# Tuning a minibinder against a Deinococcus universal stress protein

The target is a universal stress protein from Deinococcus, possibly just one domain of it. The binder is a helical miniprotein of 63 residues.

Target sequence: MLNNDADQAAPQSYHRILVATGGAAHSQKAVERAIGLAQQFGAVLDVVVVVPTQRGVMASMAAGIPGSGEMEEQIAQSLHDVREAHLKAVVARAEQAGLNVYPHLRSAARAADVILDIAAETGADLIVLGRRHTTALSANLAGSVGLSVSRAALVDVLITH

Starting binder: DSVIELAIKILKKLKKSNDKDYLRFFKDFVKKVAKDGDFSDDEFKKILKILSERFEKYLKEKQ

Backbone model:
Amino acid sequence: MLNNDADQAAPQSYHRILVATGGAAHSQKAVERAIGLAQQFGAVLDVVVVVPTQRGVMASMAAGIPGSGEMEEQIAQSLHDVREAHLKAVVARAEQAGLNVYPHLRSAARAADVILDIAAETGADLIVLGRRHTTALSANLAGSVGLSVSRAALVDVLITH
Amino acid sequence: DSVIELAIKILKKLKKSNDKDYLRFFKDFVKKVAKDGDFSDDEFKKILKILSERFEKYLKEKQ
């Protein structure tokens, strides 16, 4: 007997999916997976992009270097612009896929906190995250956001590889 | 043109400059970014390019 009837043998049904994406290239799998799932379930899609806060790190490291304040501002502006452009591109792709999509751009030191807050605010029932497949210089946070979100989330969490 | 190649180029220039303060800053920055890992490769390349430009300006002013 086929077990595909909704409420009895229950494949999970999702109504509101949140995808968090931190950059252009490394999060493409998470974005494409979330779009596909939202299409499959007819779900609303929330797209969250977090701009990392760098102010304290740069200030403490750059003490005594001429122009360090201007350098910090230049870096912060560059990061914000890249992340905002990424969010707009993901939203456009989701709209082209026929989805009801909502953008969220936030600055924070801890992405997991923002992701969980937005998921609670929107009533998301699935959170989709990419595992960051990083260069040798940035590989060490792979899984950190996913672990923090999985530990605290009251909903399903899907981590793409 | 990888992030690693760019970082190595900057480090070599810093070592030749014999500027201990800027070398320490670059090393600490790279270690912190590697620990925190919040940046895409494209973002990290943009940051490294900004640092490289500031370093080159700084060296010009000392000479």
């Amino acid at each position: 007997m086929l077990n595909n009837d909704a409420d009895q043998a229950a494949p999970q049904s999702y109504h509101r999916i949140l995808v968090a994406t931190g950059g252009a290239a490394h999060s493409q799998k998470a974005v494409e997976r979330a779009i596909g799932l939202a299409q499959q379930f007819g779900a609303v899609l929330d797209v969250v992009v977090v701009v990392p806060t760098q102010r304290g790190v740069m200030a403490s490291m750059a003490a005594g270097i001429p122009g360090s304040g201007e350098m910090e501002e230049q870096i912060a502006q560059s990061l914000h612009d890249v992340r905002e452009a990424h969010l707009k591109a993901v939203v456009a792709r989701a709209e082209q896929a026929g989805l009801n999509v909502y953008p969220h751009l936030r600055s924070a030191a801890r992405a997991a906190d923002v992701i969980l807050d937005i998921a609670a605010e929107t009533g998301a029932d699935l959170i989709v995250l990419g595992r960051r497949h990083t260069t040798a210089l940035s590989a060490n946070l792979a899984g950190s956001v996913g672990l923090s979100v999985s530990r605290a989330a009251l909903v399903d969490v899907l981590i793409t590889h | 043109d990888s992030v690693i190649e760019l970082a190595i180029k900057i480090l070599k220039k810093l070592k030749k400059s014999n500027d201990k303060d800027y070398l320490r800053f670059f090393k600490d920055f790279v270690k912190k970014v590697a620990k925190d890992g919040d940046f895409s490769d494209d973002e990290f390349k943009k940051i490294l390019k900004i640092l490289s430009e500031r370093f080159e300006k700084y060296l010009k002013e000392k000479q």

The site includes a largely hydrophobic stretch of the target from V57 to L79, flanked by P52, R83 and the loop around L137. The binder meets it mainly with its second and third helices and the loop between them. All structures and binding effects here are computed, not measured, and may be mistaken.

Each round makes substitutions in the baseline, the best design so far, and compares the variant with it.

## Round 1: D to H at position 41

Q: Binder D41, in the third helix, rests against target T135. Is histidine likely to make the binder stickier?

A: No, likely unchanged, so the baseline stays. H41 has no lasting contact with the target, which suggests that touching T135 contributes little.

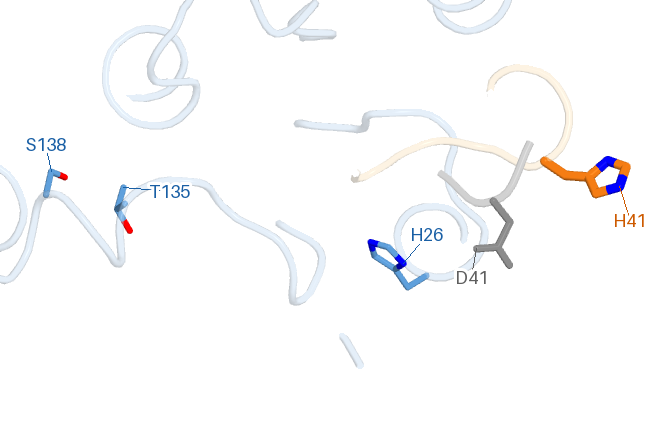
D to H at position 41 near target H26, T135 and S138, with the old side chain gray, the new one orange and target residues blue. Dashes in these pictures mark polar contacts in a single prediction; the text counts only contacts that most of the models share.

## Round 2: D to T at position 36, D to N at 38, E to R at 43

Q: Binder D36 grazes target L141. D38, in the loop, lies against P52 and hydrogen-bonds through its backbone to R83. E43, in the third helix, touches L79 and V82 and forms a salt bridge with R83. Is this a worse binder after all three substitutions?

A: Yes, it is predicted to bind worse, and the baseline stays. The variant cannot be placed reliably. Reversing the charge opposite R83 is one suspect, but this round cannot separate the substitutions.

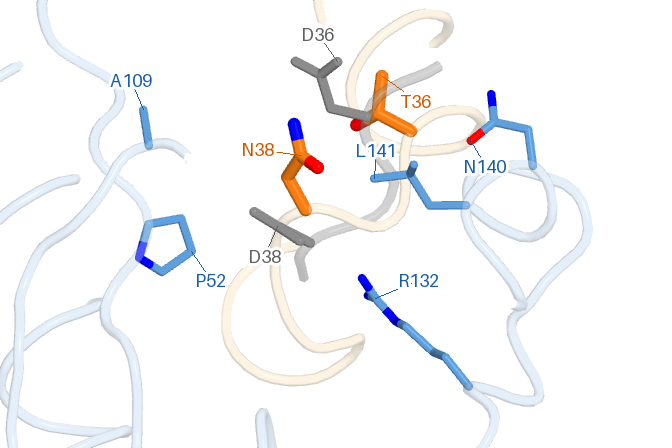
D to N at 38 and D to T at 36, overlaid on the baseline pose near target P52, R132 and L141.

## Round 3: D to N at position 41

Q: I'm curious about binder D41 again, beside target T135. Does asparagine leave the target bound more firmly?

A: No, about as firmly in the prediction, and D41 stays. N41 only brushes T134 and T135. The charge here seems to matter little.

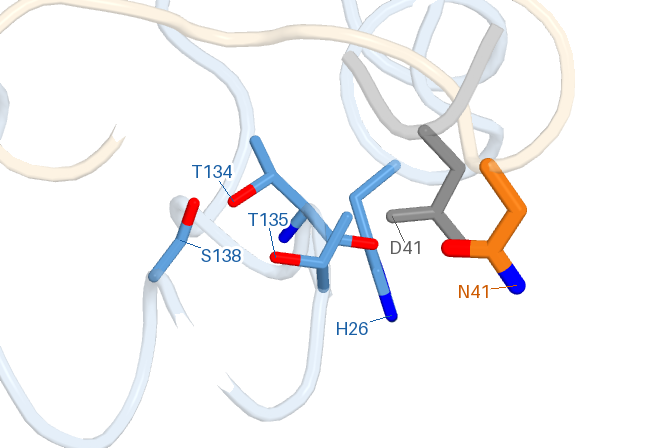
D to N at position 41, with target T134, T135 and S138.

## Round 4: E to R at position 43

Q: Binder E43 pairs with target R83 and touches L79 and V82. Is arginine, on its own, likely to make the binder stickier?

A: No, likely less sticky, so E43 stays. No dependable pose emerges. Two positive side chains probably repel where opposite charges once paired, which could be enough to explain round 2.

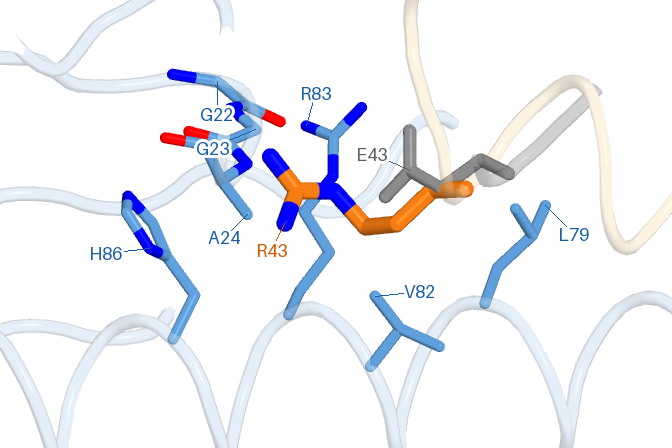
E to R at position 43, overlaid on the baseline pose near target L79, V82 and R83.

## Round 5: I to Y at position 50

Q: Binder I50, in the third helix, sits against target Q74 and I75. Is this a worse binder with tyrosine there?

A: Yes, it is expected to bind worse, and I50 stays. The pose becomes uncertain. Perhaps the larger ring cannot fit where the two helices meet.

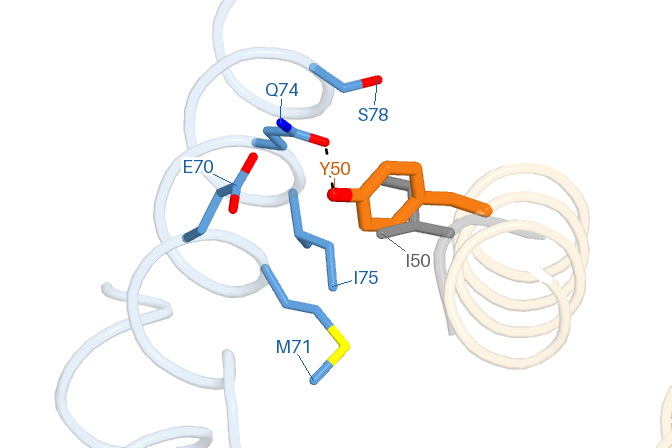
I to Y at position 50, with target Q74, I75 and S78.

## Round 6: F to H at position 25

Q: Binder F25, in the second helix, nestles among target M61, A62, I65 and M71. Does histidine leave the target bound more firmly?

A: No, about as firmly by computation, and F25 stays. Histidine keeps a flat ring and might partly stand in for phenylalanine, but the variant has no trustworthy pose, so the tie says little.

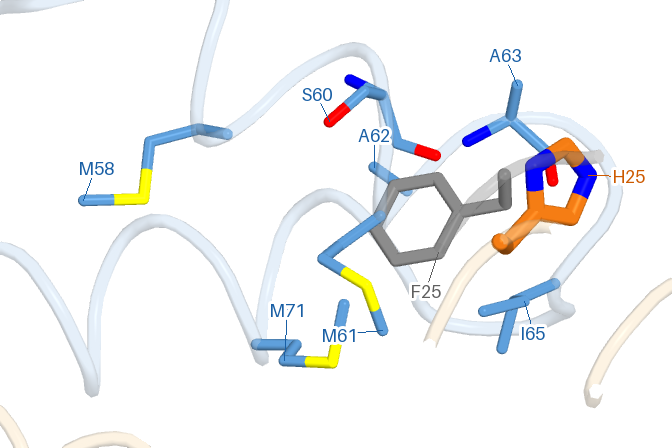
F to H at position 25, with target M61, A62, I65 and M71.

## Round 7: F to K at position 29, G to L at 37, L to E at 51

Q: Binder F29 skims target M61, the backbone of loop residue G37 hydrogen-bonds to R132, and L51 meets M71. Are these substitutions likely to make the binder stickier?

A: No, likely less sticky, and none is kept. The complex is too uncertain to read. Charges beside the methionines could be costly, as could losing a flexible glycine, but no single cause is isolated.

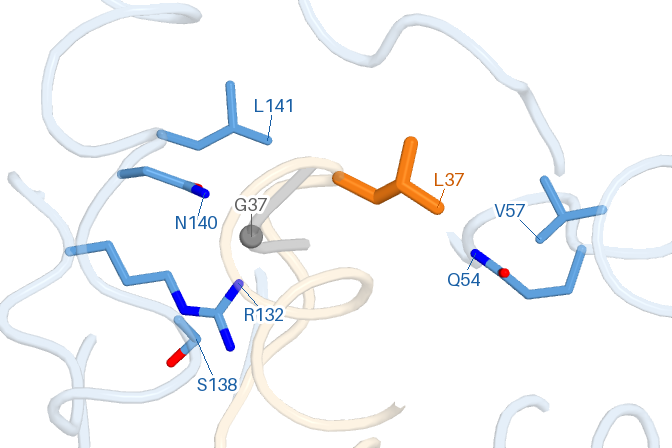
G to L at position 37, overlaid on the baseline pose near target Q54, R132 and L141.

## Round 8: L to P at position 51

Q: Binder L51 contacts target M71 from within the third helix. Is this a worse binder with proline there?

A: Yes, modelled binding is worse, so L51 stays. Again there is no reliable placement. Like glutamate in round 7, proline removes leucine's hydrophobic contact, and it probably also distorts the helix.

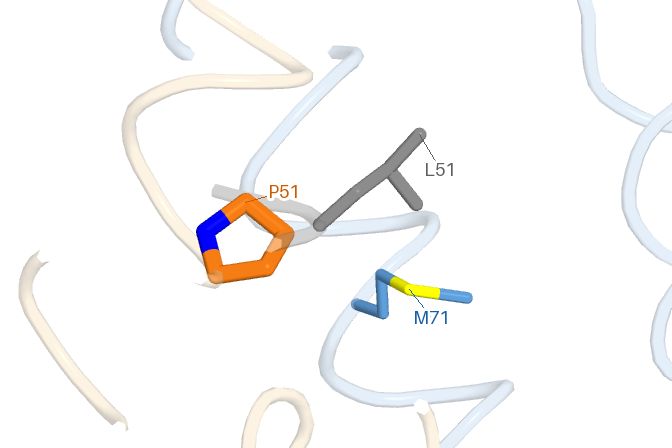
L to P at position 51, overlaid on the baseline pose beside target M71.

## Round 9: A to D at position 34

Q: Binder A34, late in the second helix, touches target L137, and their backbones share a hydrogen bond. Would aspartate hold the target more firmly?

A: No, the predicted hold is about the same, and the baseline stays. A backbone bond need not depend on the side chain, but the pose is too doubtful to tell whether this one survives.

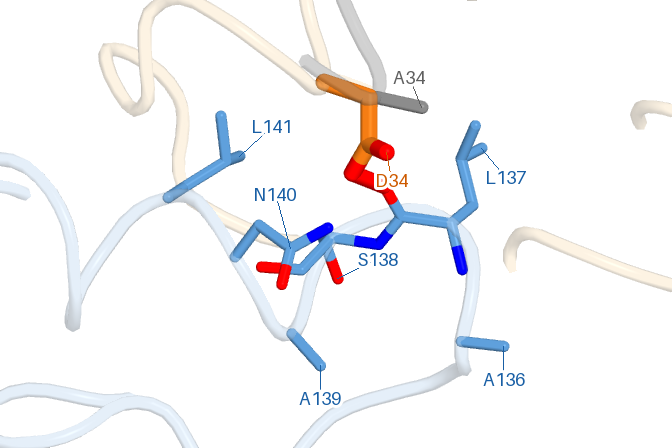
A to D at position 34, with target A136, L137 and S138.

## Round 10: R to F at position 54

Q: Binder R54, in the third helix, forms a salt bridge with target E70, hydrogen-bonds to Q74 and leans on M71. Is phenylalanine likely to make the binder stickier?

A: Yes, likely stickier, and this becomes the baseline. F54 lies against I65, G67, S68 and M71. The binder shifts, and its I4 and F44 lose contact with target A136 and L137, respectively. Covering hydrophobic surface apparently outweighs polar bonds that must compete with water.

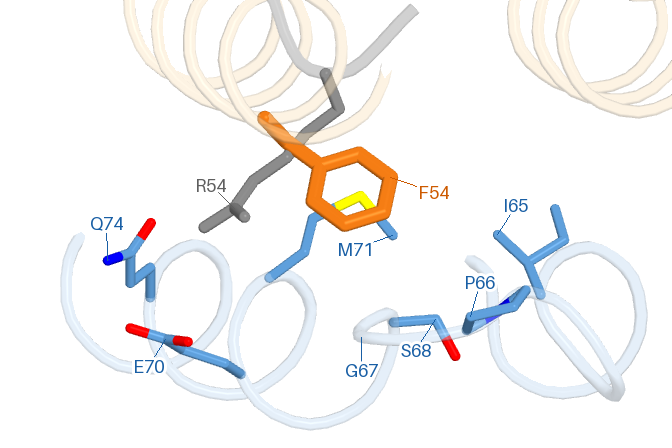
R to F at position 54, with target I65, G67, S68, E70 and M71.

## Round 11: K to Y at position 32

Q: In the new baseline, binder K32 in the second helix touches target M61. Is this a worse binder with tyrosine there?

A: No, it is predicted to bind better, and Y32 is carried forward. It contacts Q54, V57 and M61 and hydrogen-bonds to Q54. Tyrosine probably suits this mixed surface by offering both a hydrophobic ring and a polar tip.

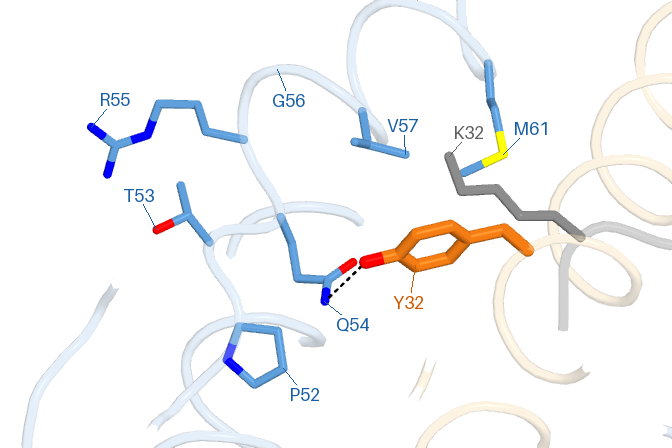
K to Y at position 32, with target Q54, V57 and M61.

## Round 12: Y to W at position 22, A to K at 34, K to R at 35

Q: Along the binder's second helix, Y22 touches target I65, A34 touches L137 and hydrogen-bonds through its backbone to S138, and K35 grazes S138. Do these substitutions leave the target bound more firmly?

A: Yes, more firmly in the model, and all three join the baseline. W22 reaches both I65 and M71, K34 makes no persistent contact, and R35 still just grazes S138. Binder F54 trades I65, G67 and S68 for E70 and Q74, while binder Y58 gains P66. Tryptophan's broader ring is a plausible contributor, though it is not tested alone.

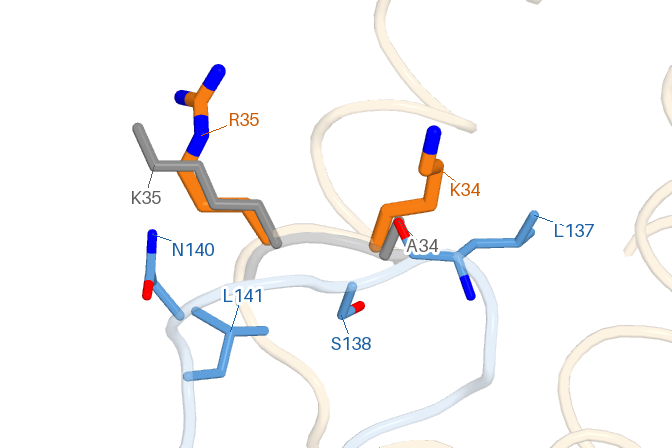
K to R at 35 and A to K at 34, with target L137, S138 and N140.

## Round 13: D to L at position 38

Q: Binder D38 now contacts the target only through its backbone hydrogen bond to R83. Is leucine likely to make the binder stickier?

A: No, likely unchanged, so D38 stays. L38 keeps that bond and adds contact with P52. The added contact may be too small to matter here.

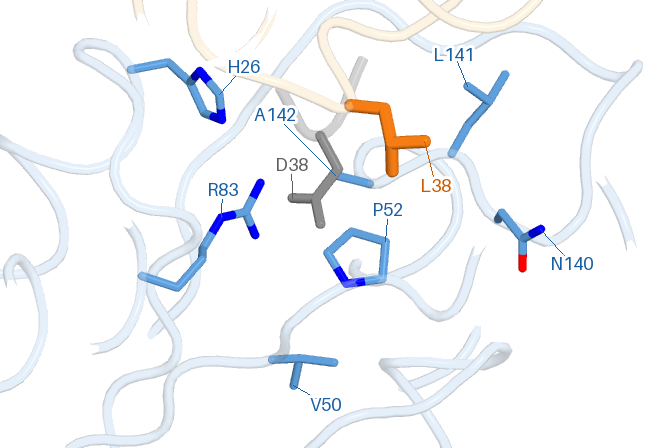
D to L at position 38, with target V50, P52 and R83.

## Round 14: V to I at position 3, D to P at 28, Y to D at 32

Q: Binder V3, in the first helix, has no regular target contact. D28 rests on target M61, and Y32 on V57 and M61. Is this a worse binder after these substitutions?

A: Yes, it is predicted to bind far worse, and none is kept. I3 stays out of contact, P28 just reaches S60, and D32 just reaches G56. The pose moves: binder F29 leaves M61, and F54 swings from E70 and Q74 back to I65, G67 and S68. A helix-breaking proline and the lost tyrosine ring could both be responsible.

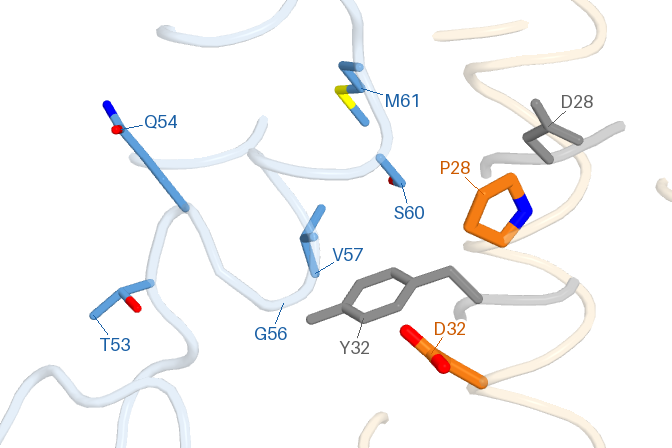
Y to D at 32 and D to P at 28, with target G56, V57, S60 and M61.

## Round 15: F to V at position 25, K to E at 34, D to A at 38

Q: Binder F25 contacts target M58, M61, A62, I65 and M71. K34 has no stable partner, and D38's backbone bonds to R83. Do these substitutions leave the target bound more firmly?

A: No, less firmly by prediction, and the baseline stays. V25 retains only I65, E34 touches L137, and A38 keeps the backbone bond. Valine's shorter reach is the likeliest explanation, though the other substitutions may contribute.

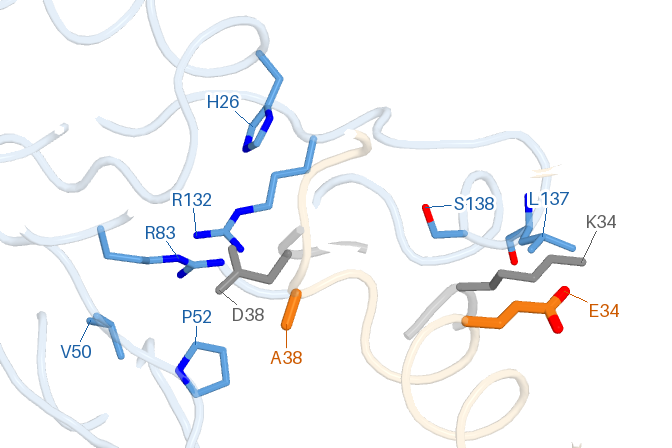
D to A at 38 and K to E at 34, with target P52, R83 and L137.

## Round 16: D to S at position 1, D to S at 36, D to L at 38

Q: Binder D1, at the chain's start, and D36, ending the second helix, have no consistent target contacts. D38 has its backbone bond to target R83. Are these substitutions likely to make the binder stickier?

A: Yes, likely stickier, and all three enter the baseline. S1 remains free, S36 brushes A136, and L38 touches P52 and L137 while keeping the bond. Binder K57 loses a salt bridge with target E70. Leucine alone made little difference in round 13, so the gain seems to need one or both serines, perhaps to let the loop settle.

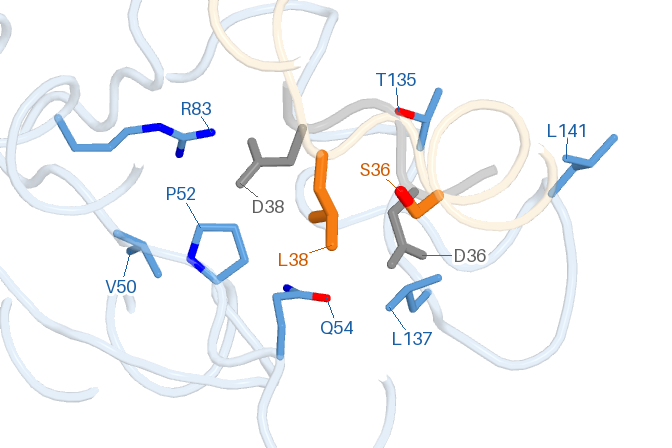
D to L at 38 and D to S at 36, with target P52, R83 and L137.

## Round 17: W to F at position 22, S to E at 36, I to Q at 47

Q: Binder W22 covers target I65 and M71, S36 brushes A136, and I47, in the third helix, meets I75 and L79. Is this a worse binder after these substitutions?

A: Yes, it is expected to bind far worse, and none is kept. No credible pose is found. Polar glutamine against I75 and L79 may be costly, but so may the smaller ring at 22 or the restored charge at 36.

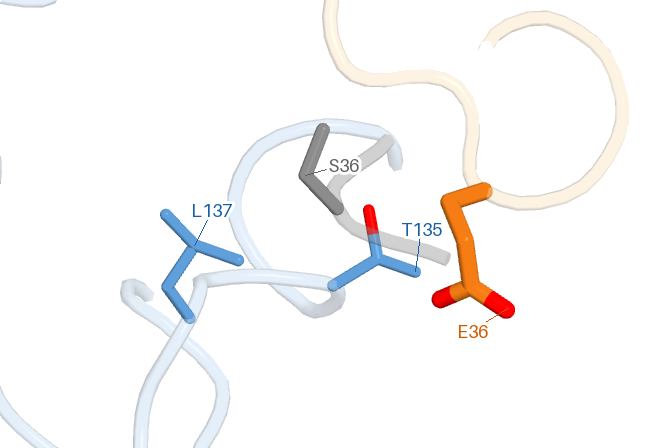
S to E at position 36, overlaid on the baseline pose near target T135 and L137.

## Round 18: L to W at position 38

Q: Binder L38 touches target P52 and L137, with its backbone bonded to R83. Might tryptophan leave the target bound more firmly?

A: No, less firmly in the calculation, so L38 stays. W38 keeps P52 and the bond but exchanges L137 for A111. The ring may be too bulky to sit as leucine does.

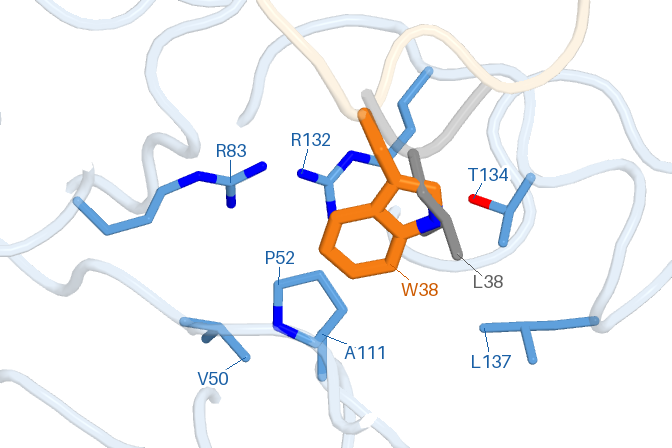
L to W at position 38, with target P52, R83, A111 and L137.

## Round 19: F to K at position 25

Q: Binder F25 sits among target M58, M61, A62, I65 and M71. Is lysine likely to make the binder stickier?

A: No, likely far less sticky, and F25 stays. K25 touches only M61, and the binder shifts. Its R24 loses hydrogen bonds to the backbone of target M61 and A63, and its D28 leaves M61. New contacts, from W22 to M61 and from F54 to G67 and S68, do not compensate. This hydrophobic patch probably favors a ring over a charged chain, which also fits histidine's uncertain tie and the setback that included valine.

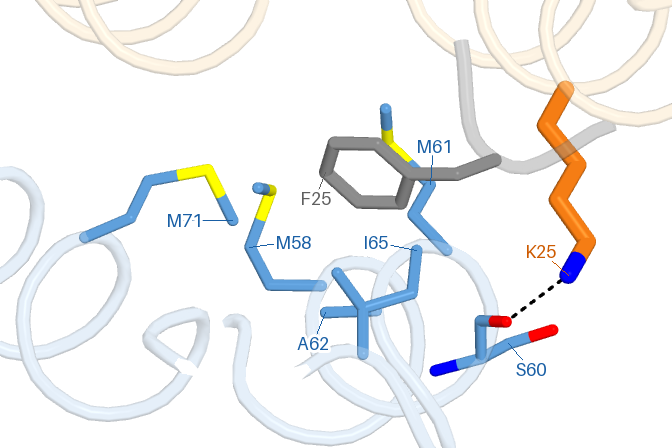
F to K at position 25, with target M58, M61, A62, I65 and M71.

## The resulting design

The best design is the baseline from round 16, predicted to bind far better than the start, with a confidently modelled interface. It carries S1, W22, Y32, K34, R35, S36, L38 and F54.

Final binder: SSVIELAIKILKKLKKSNDKDWLRFFKDFVKYVKRSGLFSDDEFKKILKILSEFFEKYLKEKQ

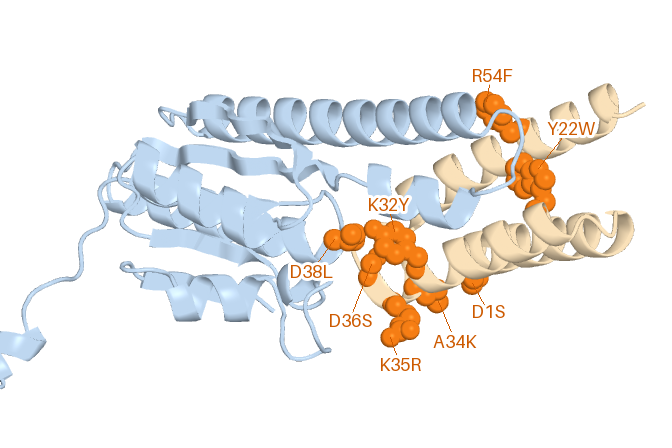
The final complex, with the target pale blue, the binder pale orange and side chains that differ from the start as orange spheres.

## What this target wants from a binder

The predictions favor aromatic cover over the target's M58, M61, I65 and M71. Binder F25 is central, with W22 and F29 nearby. The gains traced to single substitutions are phenylalanine at 54, against M71, and tyrosine at 32, which also hydrogen-bonds to target Q54.

Along the binder's third helix, the predictions favor keeping aliphatic I47, I50 and L51 against target M71, I75 and L79, and acidic E43 opposite R83. In the loop, position 38 bonds to R83 through its backbone, and leucine there pays off only alongside the serines. Position 41 tolerates both alternatives tried.

The modelled results argue against lysine at 25, arginine at 43, proline at 51, and oversized rings at 38 or 50. Charged or polar replacements at 29, 32, 47 and 51, and proline at 28, also look risky, though that evidence comes only from combined substitutions.